User: A phenylalanine sits on a helix of the target, 23S rRNA (guanosine2251-2'-O)-methyltransferase from Acidobacteriota. How does this 82-residue minibinder meet it?

Target sequence: MIIYGVNAVKECVKANKKNIEYIYFSRKKLGFEVRGIPVIRKDKNILTKIAKTNEHQGVIAKLKSFEYAKLESVISDKENINLVYLDRVNDPHNLGAAIRVCECAGIDALIIGEKFGAKVSPAVFKTSTGAVCYLPVCLSENIGEDIEFLRRNGFSLYSVENTENAINLNEFTLKTDKNLFIFGSEGEGISKDILKKSTVITIPMKGKINSLNLSTSVAAFLFRVLI

Starting binder: SREERREILAKLIEIFMEELFELDELQEQMAQGDLTEEEFAEVQARYDGKEEEVDEFLEFLLELMAAFREEEEEEEDEEEDQ

A model of the two together, with the target as the first chain:
Amino acid sequence: MIIYGVNAVKECVKANKKNIEYIYFSRKKLGFEVRGIPVIRKDKNILTKIAKTNEHQGVIAKLKSFEYAKLESVISDKENINLVYLDRVNDPHNLGAAIRVCECAGIDALIIGEKFGAKVSPAVFKTSTGAVCYLPVCLSENIGEDIEFLRRNGFSLYSVENTENAINLNEFTLKTDKNLFIFGSEGEGISKDILKKSTVITIPMKGKINSLNLSTSVAAFLFRVLI
Amino acid sequence: SREERREILAKLIEIFMEELFELDELQEQMAQGDLTEEEFAEVQARYDGKEEEVDEFLEFLLELMAAFREEEEEEEDEEEDQ
């Protein structure tokens, strides 16, 4: 996978230098220190061709691999763990922004659906400003089954949804140690089966949530609850 | 110190939440349909300005959190080297 952007490449080098095959740059200076990785100057047009975009800011890197984390592995041997499930985020910019928020809030892993929505891509590395290098991302083939797995492992479920009986975020205090925070897609919301199994919390906004982008809603909730 | 950084973040997050509530109030005013054309345009302009301020504030918070974390990591590394 070719990733691009000064901050995305810098953070991926910092997070796991051994996963970087090479760095190409066309800027006057790379802008950060790197040792033990091939760092090679190339023309801007070569970077654009390799990255398949002009948004690279004069820096690209080739990753040796990118793999989604396994849910079972991310929850192993932890007494305190906070997970986020994002349902059907279609825009890579929104996914990257949400990843950045989750990483800053200290979320231990993000869950996304395998079938629908954006996946981790070079654009997500760029838009998360490299936060995806630190935040494990799990793919869920069946969110209902994964939720039951988490419940059997002692997780409390919190759905952020504007329903009549939801707890107001201003009155909510997190008291559980293993948590899944669930955010629905714009327009469809969270399924009734999930809502029945979760504590439902509303951000006290009367309009459609969604004059706010997803990352702002995730930030409002997670920063209030975890920070 | 770490304690001071956490107190600063807590205060800034409260301000962020207050700004979101103000944005919601403006949206609610526009949705009710009681406004003249001129009043609607005025509320819409306030909403647009507030929305931009909220977006800029979130960006600032994310950058501040990253900077605070980097400072804390440097402090921990120095303690371990002693």

Model: The binder surrounds that residue, Phe223, with Ile13 from its first helix and Leu58, Leu61 and Met65 from its second. Nothing here comes from the lab: structures and outcomes alike are computed.

User: What do the binder substitutions Glu14 to Trp and Leu62 to Trp do to affinity?

Model: They lower predicted affinity sharply, leaving no reliable binding mode. Glu14 has no steady contact, but Leu62 rests against the target's Arg100, Val101 and Cys104, where tryptophan may be too bulky. The starting design remains the baseline.

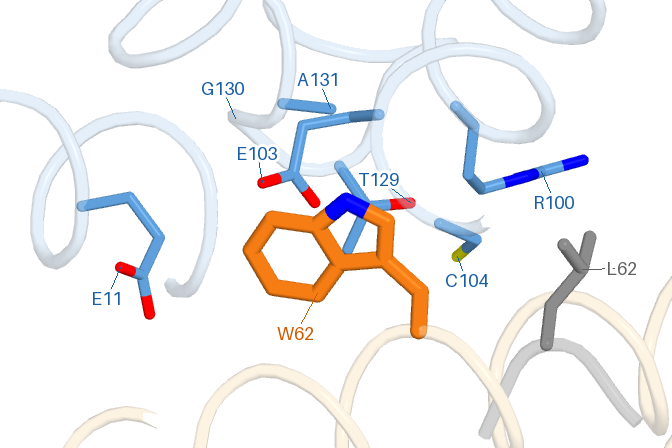
Leu62 to Trp near the target's Arg100, Glu103 and Cys104, with the old side chain gray, the new one orange and target residues blue. Here and below, any dashes link polar atoms that lie close in one sampled model; the text goes by what most predictions agree on, which may be fewer bonds.

User: With Ile13 to Val, Glu28 to Gln and Glu73 to Phe, would binding suffer?

Model: No, predicted binding holds steady, so the baseline stays. Valine, though shorter, still reaches the target's Phe223 and Ile227. Gln28 loses contact with target Lys206, position 73 its faint touch on target Lys14, and binder Tyr47 its hydrogen bond to Ser211, at little apparent net cost.

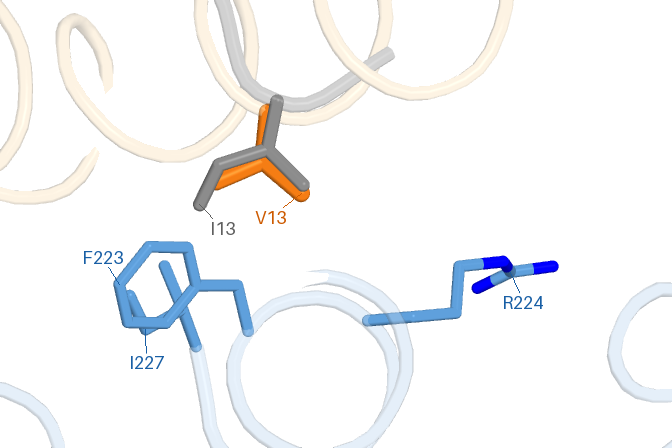
Ile13 to Val beside the target's Phe223, Arg224 and Ile227.

User: What's the verdict on Ile13 to Met with Arg69 to Ile?

Model: Very unfavorable: the mutant has no dependable predicted placement and is dropped. Isoleucine cannot make Arg69's salt bridge and backbone hydrogen bond to target Glu103. The longer methionine might also fit poorly against Phe223 and Ile227.

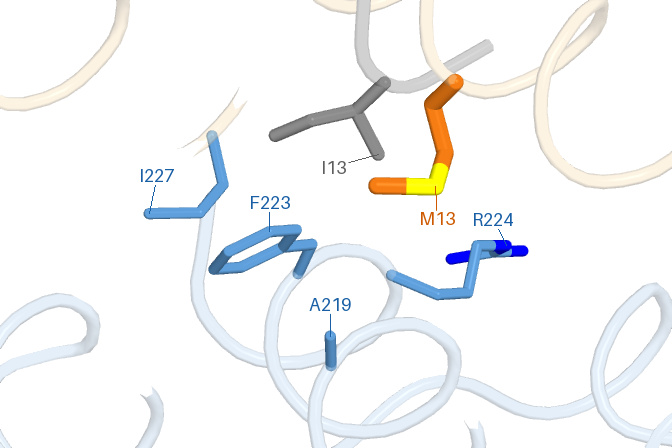
Ile13 to Met near the target's Ala219, Phe223 and Ile227.

User: Categorise Asp24 to Ser, Leu61 to Phe and Glu73 to Ala.

Model: Affinity-neutral in the prediction, and not kept. Ser24 retains Asp24's hydrogen bond to the target's Lys206 backbone but loses the one to Gly207. Phe61 meets Phe223 as leucine does, although binder Met65 loses that contact. Ala73 touches nothing steadily.

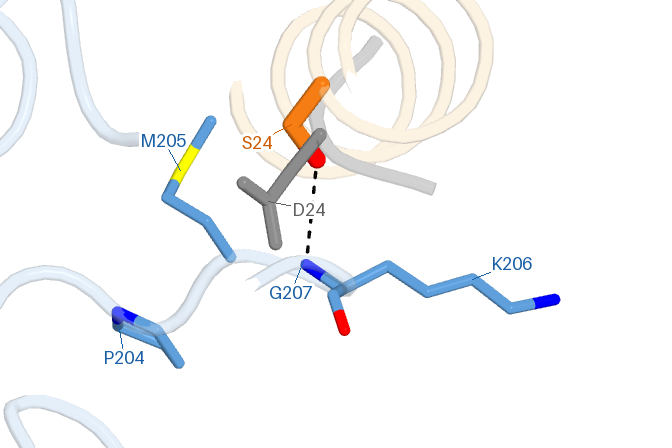
Asp24 to Ser along the target's Met205, Lys206 and Gly207.

User: How do Leu61 to Thr and Met65 to Val affect affinity?

Model: Predicted affinity falls steeply, with no trustworthy complex, and the baseline stands. Both original residues touch target Phe223, and Met65 also spans Cys104 and Ile227. Two shorter side chains probably leave this greasy patch poorly covered.

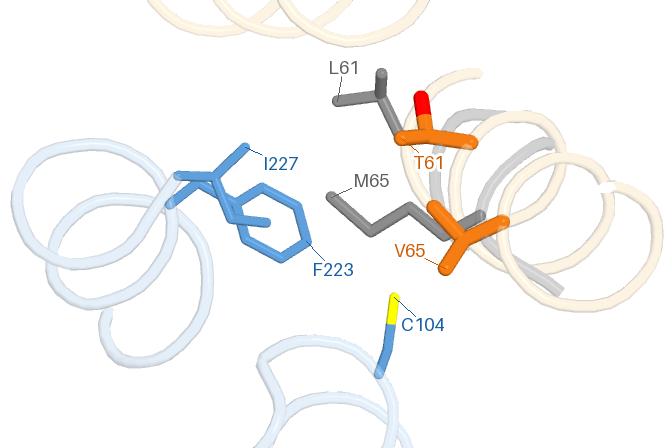
Met65 to Val and Leu61 to Thr near the target's Cys104, Phe223 and Ile227.

User: If Glu14 to Asp and Leu62 to Ile were made, would binding suffer?

Model: No, it is predicted to improve, and this mutant becomes the baseline. Ile62 keeps the target's Arg100 and Cys104 but gives up Val101, while Asp14 has no steady partner. Binder Leu9, Leu20 and Gln27 gain contacts with Ile227, Thr216 and Ser211 respectively, suggesting that the first helix settles more snugly.

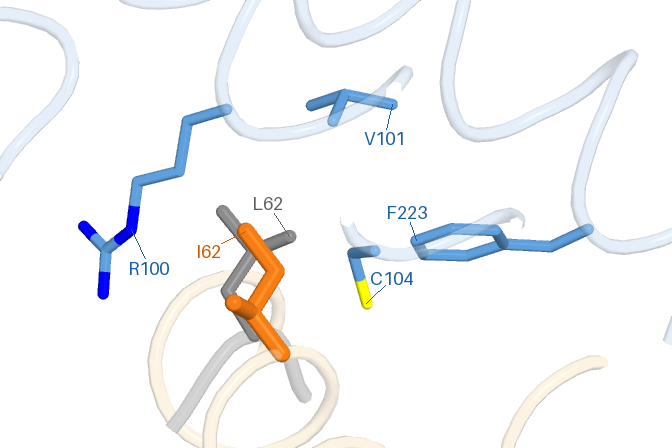
Leu62 to Ile beside the target's Arg100, Val101 and Cys104.

User: What's the binding verdict on Asp14 to Gly with Met65 to Gln?

Model: Much weaker predicted binding, with no settled pose, so it is discarded. Glutamine puts a polar amide where Met65 lies against the target's Cys104, Phe223 and Ile227. Glycine may also loosen the binder's first helix.

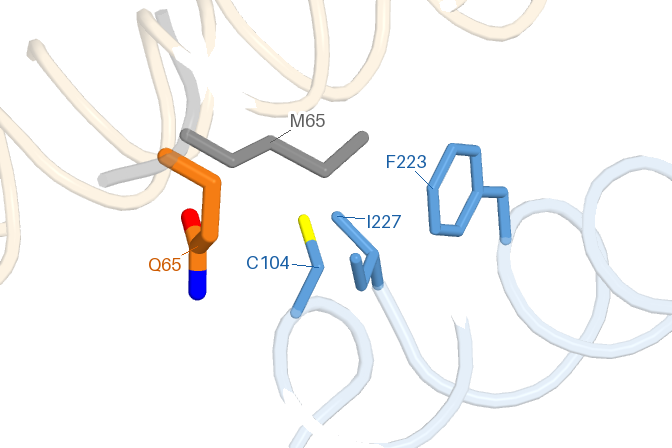
Met65 to Gln near the target's Cys104, Phe223 and Ile227.

User: How would you class Leu58 to Glu with Met65 to Phe?

Model: Strongly affinity-reducing by prediction, with no credible placement; the baseline is unchanged. Leu58 covers the target's Ala219 and Phe223, where burying a charge is probably costly. A rigid ring may also fail to follow the surface that flexible Met65 spans.

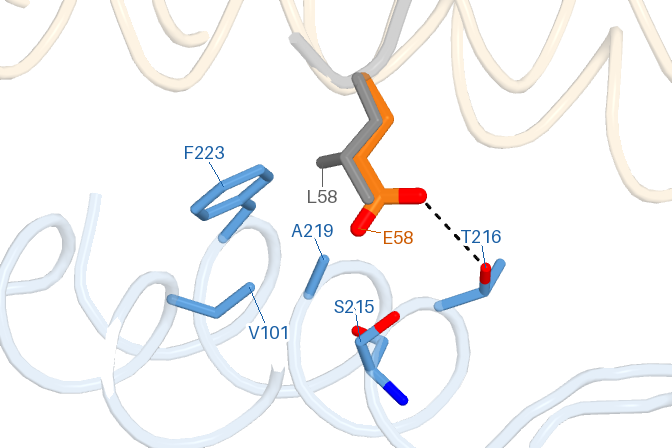
Leu58 to Glu near the target's Val101, Ala219 and Phe223.

User: What do Ala10 to Arg and Phe21 to Tyr do to affinity?

Model: They raise predicted affinity, giving a new baseline. Tyr21 keeps the ring's contacts with the target's Pro204 and Met205 and adds a hydrogen bond to Asn170, a plausible source of the gain. Arg10 brushes Ile227, which alanine does not reach, while binder Tyr47 loses its hydrogen bond to Ser211.

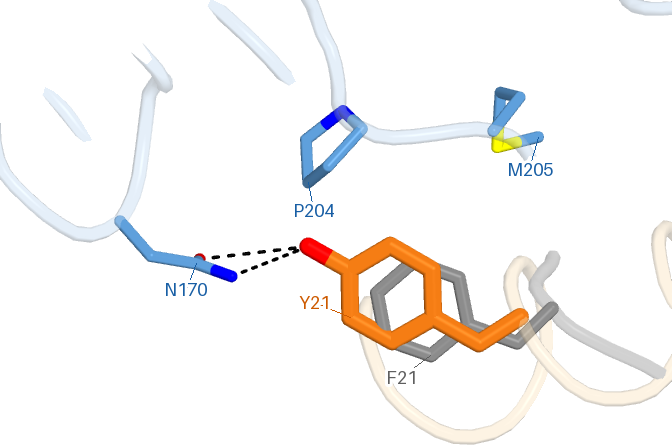
Phe21 to Tyr beside the target's Asn170, Pro204 and Met205.

User: Would binding suffer with Arg10 to Leu, Asp14 to Tyr and Leu61 to Val?

Model: Yes, badly: the prediction finds no convincing complex, and the baseline stays. Asp14 by now forms a salt bridge with target Arg224, which tyrosine cannot replace. Valine shortens the side chain facing Phe223, while Arg10 has only its light touch on Ile227 to lose.

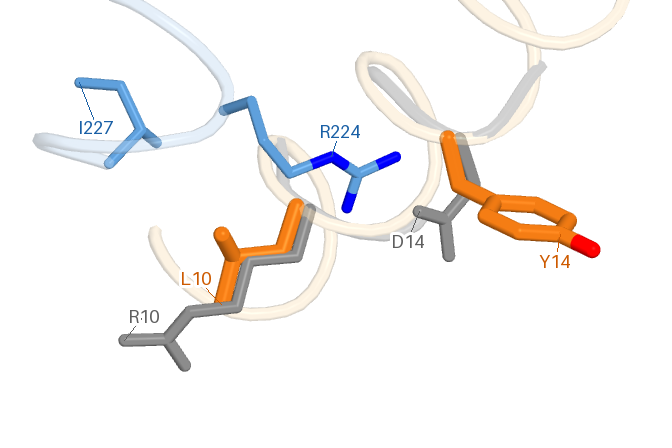
Asp14 to Tyr and Arg10 to Leu, laid onto the earlier design's pose, near the target's Arg224 and Ile227.

User: And the verdict on Arg10 to Phe with Leu61 to Ile?

Model: Unfavorable: predicted binding weakens, so neither is kept. Phe10 grazes target Arg224 instead of Ile227, and Ile61 still meets Phe223, so the contacts explain little. Threonine, valine and isoleucine all branch next to the backbone, which may suit position 61 poorly, though none is tested alone.

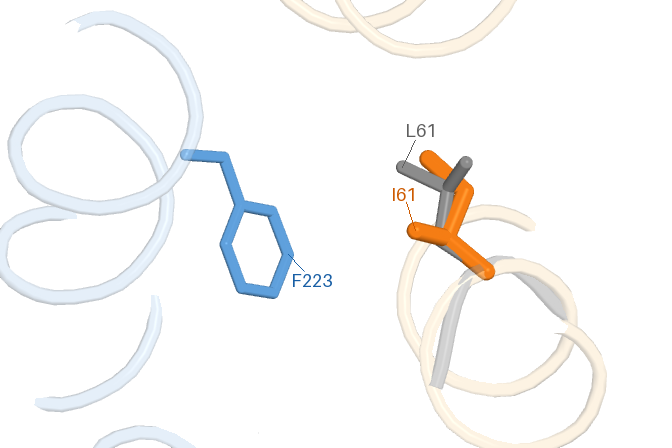
Leu61 to Ile beside the target's Phe223.

User: Categorise Met17 to Phe, Leu20 to Ile and Ala31 to Glu.

Model: Affinity-enhancing in the prediction, and all three join the baseline. Phe17 extends methionine's contact with target Ala220 to Leu169 and Arg224. Ile20 adds Met205 to Leu212 and Thr216. Unlike alanine, Glu31 reaches the target's loop, lying along Gly207 and Lys208 and hydrogen bonding to the backbone of Lys208 and Ile209. Binder Tyr47 also settles against Ser211. Any of these could contribute.

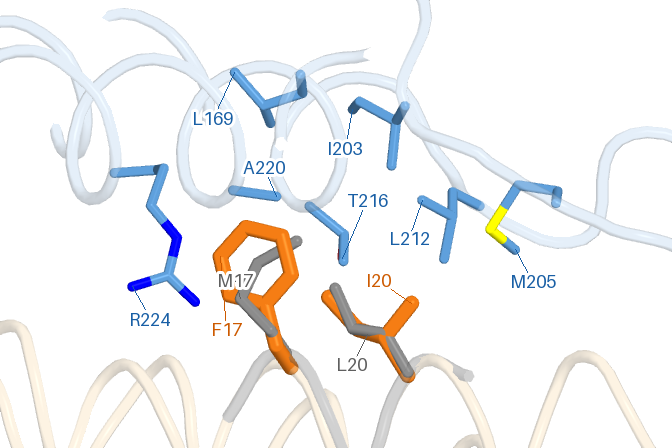
Leu20 to Ile and Met17 to Phe among the target's Leu169, Met205, Leu212, Thr216, Ala220 and Arg224.

User: What happens to affinity with Tyr21 to Ile, Glu31 to Asn and Glu59 to Leu?

Model: Predicted affinity drops, and the baseline holds. Ile21 loses tyrosine's now faint contacts with the target's Asn170 and Pro204. The shorter, uncharged Asn31 gives up the backbone hydrogen bonds and only skims Ile209, and Leu59 cannot form the salt bridge to Arg100. A new salt bridge from binder Glu25 to Lys206 apparently does not compensate.

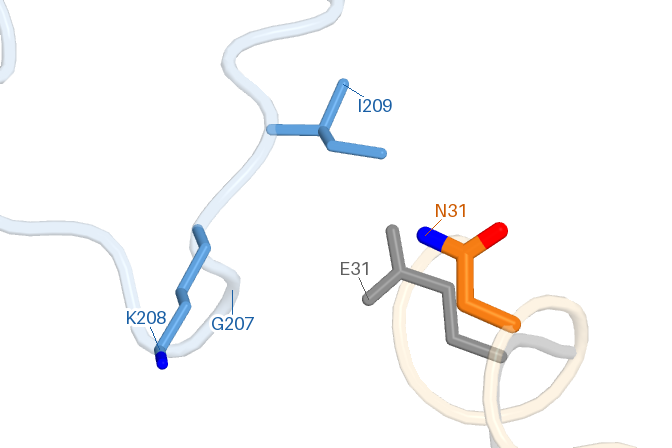
Glu31 to Asn near the target's Gly207, Lys208 and Ile209.

User: If Tyr21 to Asp and Arg69 to Leu were made, would binding suffer?

Model: Yes, predicted binding is far weaker, so the mutant is set aside. Neither new residue holds a steady contact. Arg69's salt bridge to target Glu103 and its hydrogen bonds to the Glu103 and Cys104 backbone vanish, probably costing more than Tyr21's light contacts. New hydrogen bonds from binder Tyr47 to Ser211 and Asp55 to Asn213 do not rescue it.

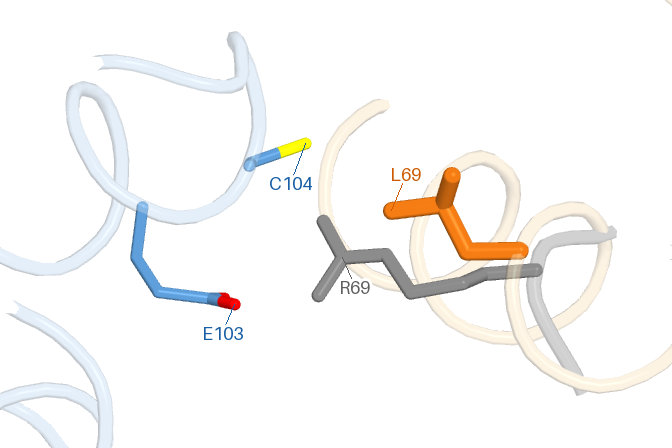
Arg69 to Leu near the target's Glu103 and Cys104.

User: What's the verdict on Glu18 to Arg with Glu80 to Ala?

Model: Indifferent: predicted binding shows no real change, and the baseline stays. Neither position steadily contacts the target before or after, which probably explains why even a charge reversal passes unnoticed.

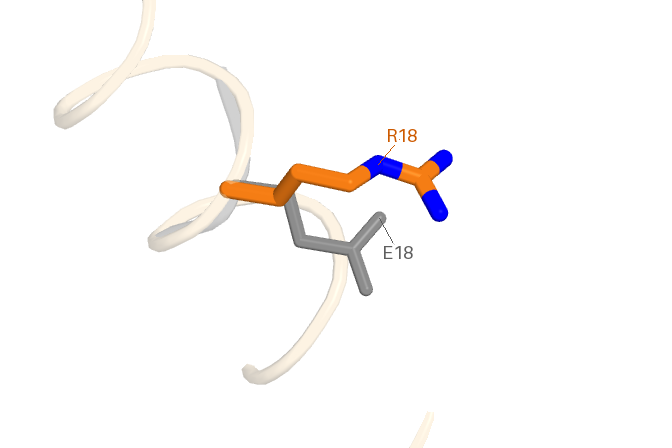
Glu18 to Arg, with no target residue close enough to be drawn.

User: Which design is best overall?

Model: The one carrying Arg10, Asp14, Phe17, Ile20, Tyr21, Glu31 and Ile62. Its modelled interface is confident, and its predicted binding is far better than the starting design's.

Final binder: SREERREILRKLIDIFFEEIYELDELQEQMEQGDLTEEEFAEVQARYDGKEEEVDEFLEFLIELMAAFREEEEEEEDEEEDQ

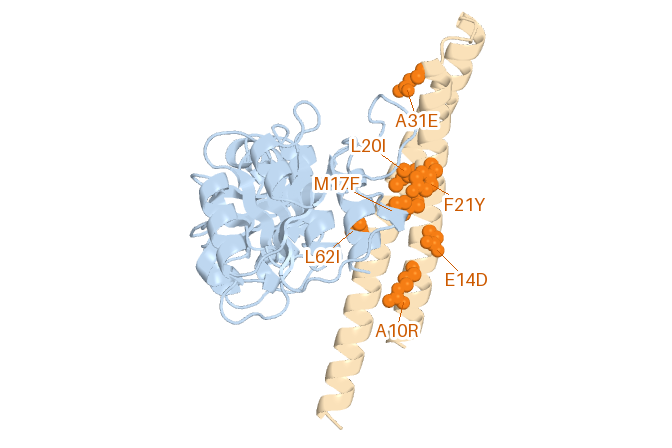
The whole final complex, with the target pale blue, the binder pale orange and the side chains that differ from the start as orange spheres.

User: What does this target want from a binder?

Model: The predictions favor a hydrophobic core around target Phe223: isoleucine or valine at binder position 13, leucine at 58, leucine or phenylalanine at 61, and methionine at 65. Beside it, they favor Ile62 against Cys104, Phe17 over Ala220, Ile20 against Leu212 and an aromatic ring at 21.

Around that core they favor charge pairs, with binder Arg69 meeting Glu103, Glu59 meeting Arg100 and Asp14 meeting Arg224, while Asp24 and Glu31 hydrogen bond to the loop backbone from Lys206 to Ile209.

Since every mutant combines substitutions, individual credit and blame remain inferences. Still, the predictions disfavor charge at 58, great bulk at 62, branching next to the backbone at 61, glycine or aromatics at 14, and replacing Met65 or Arg69.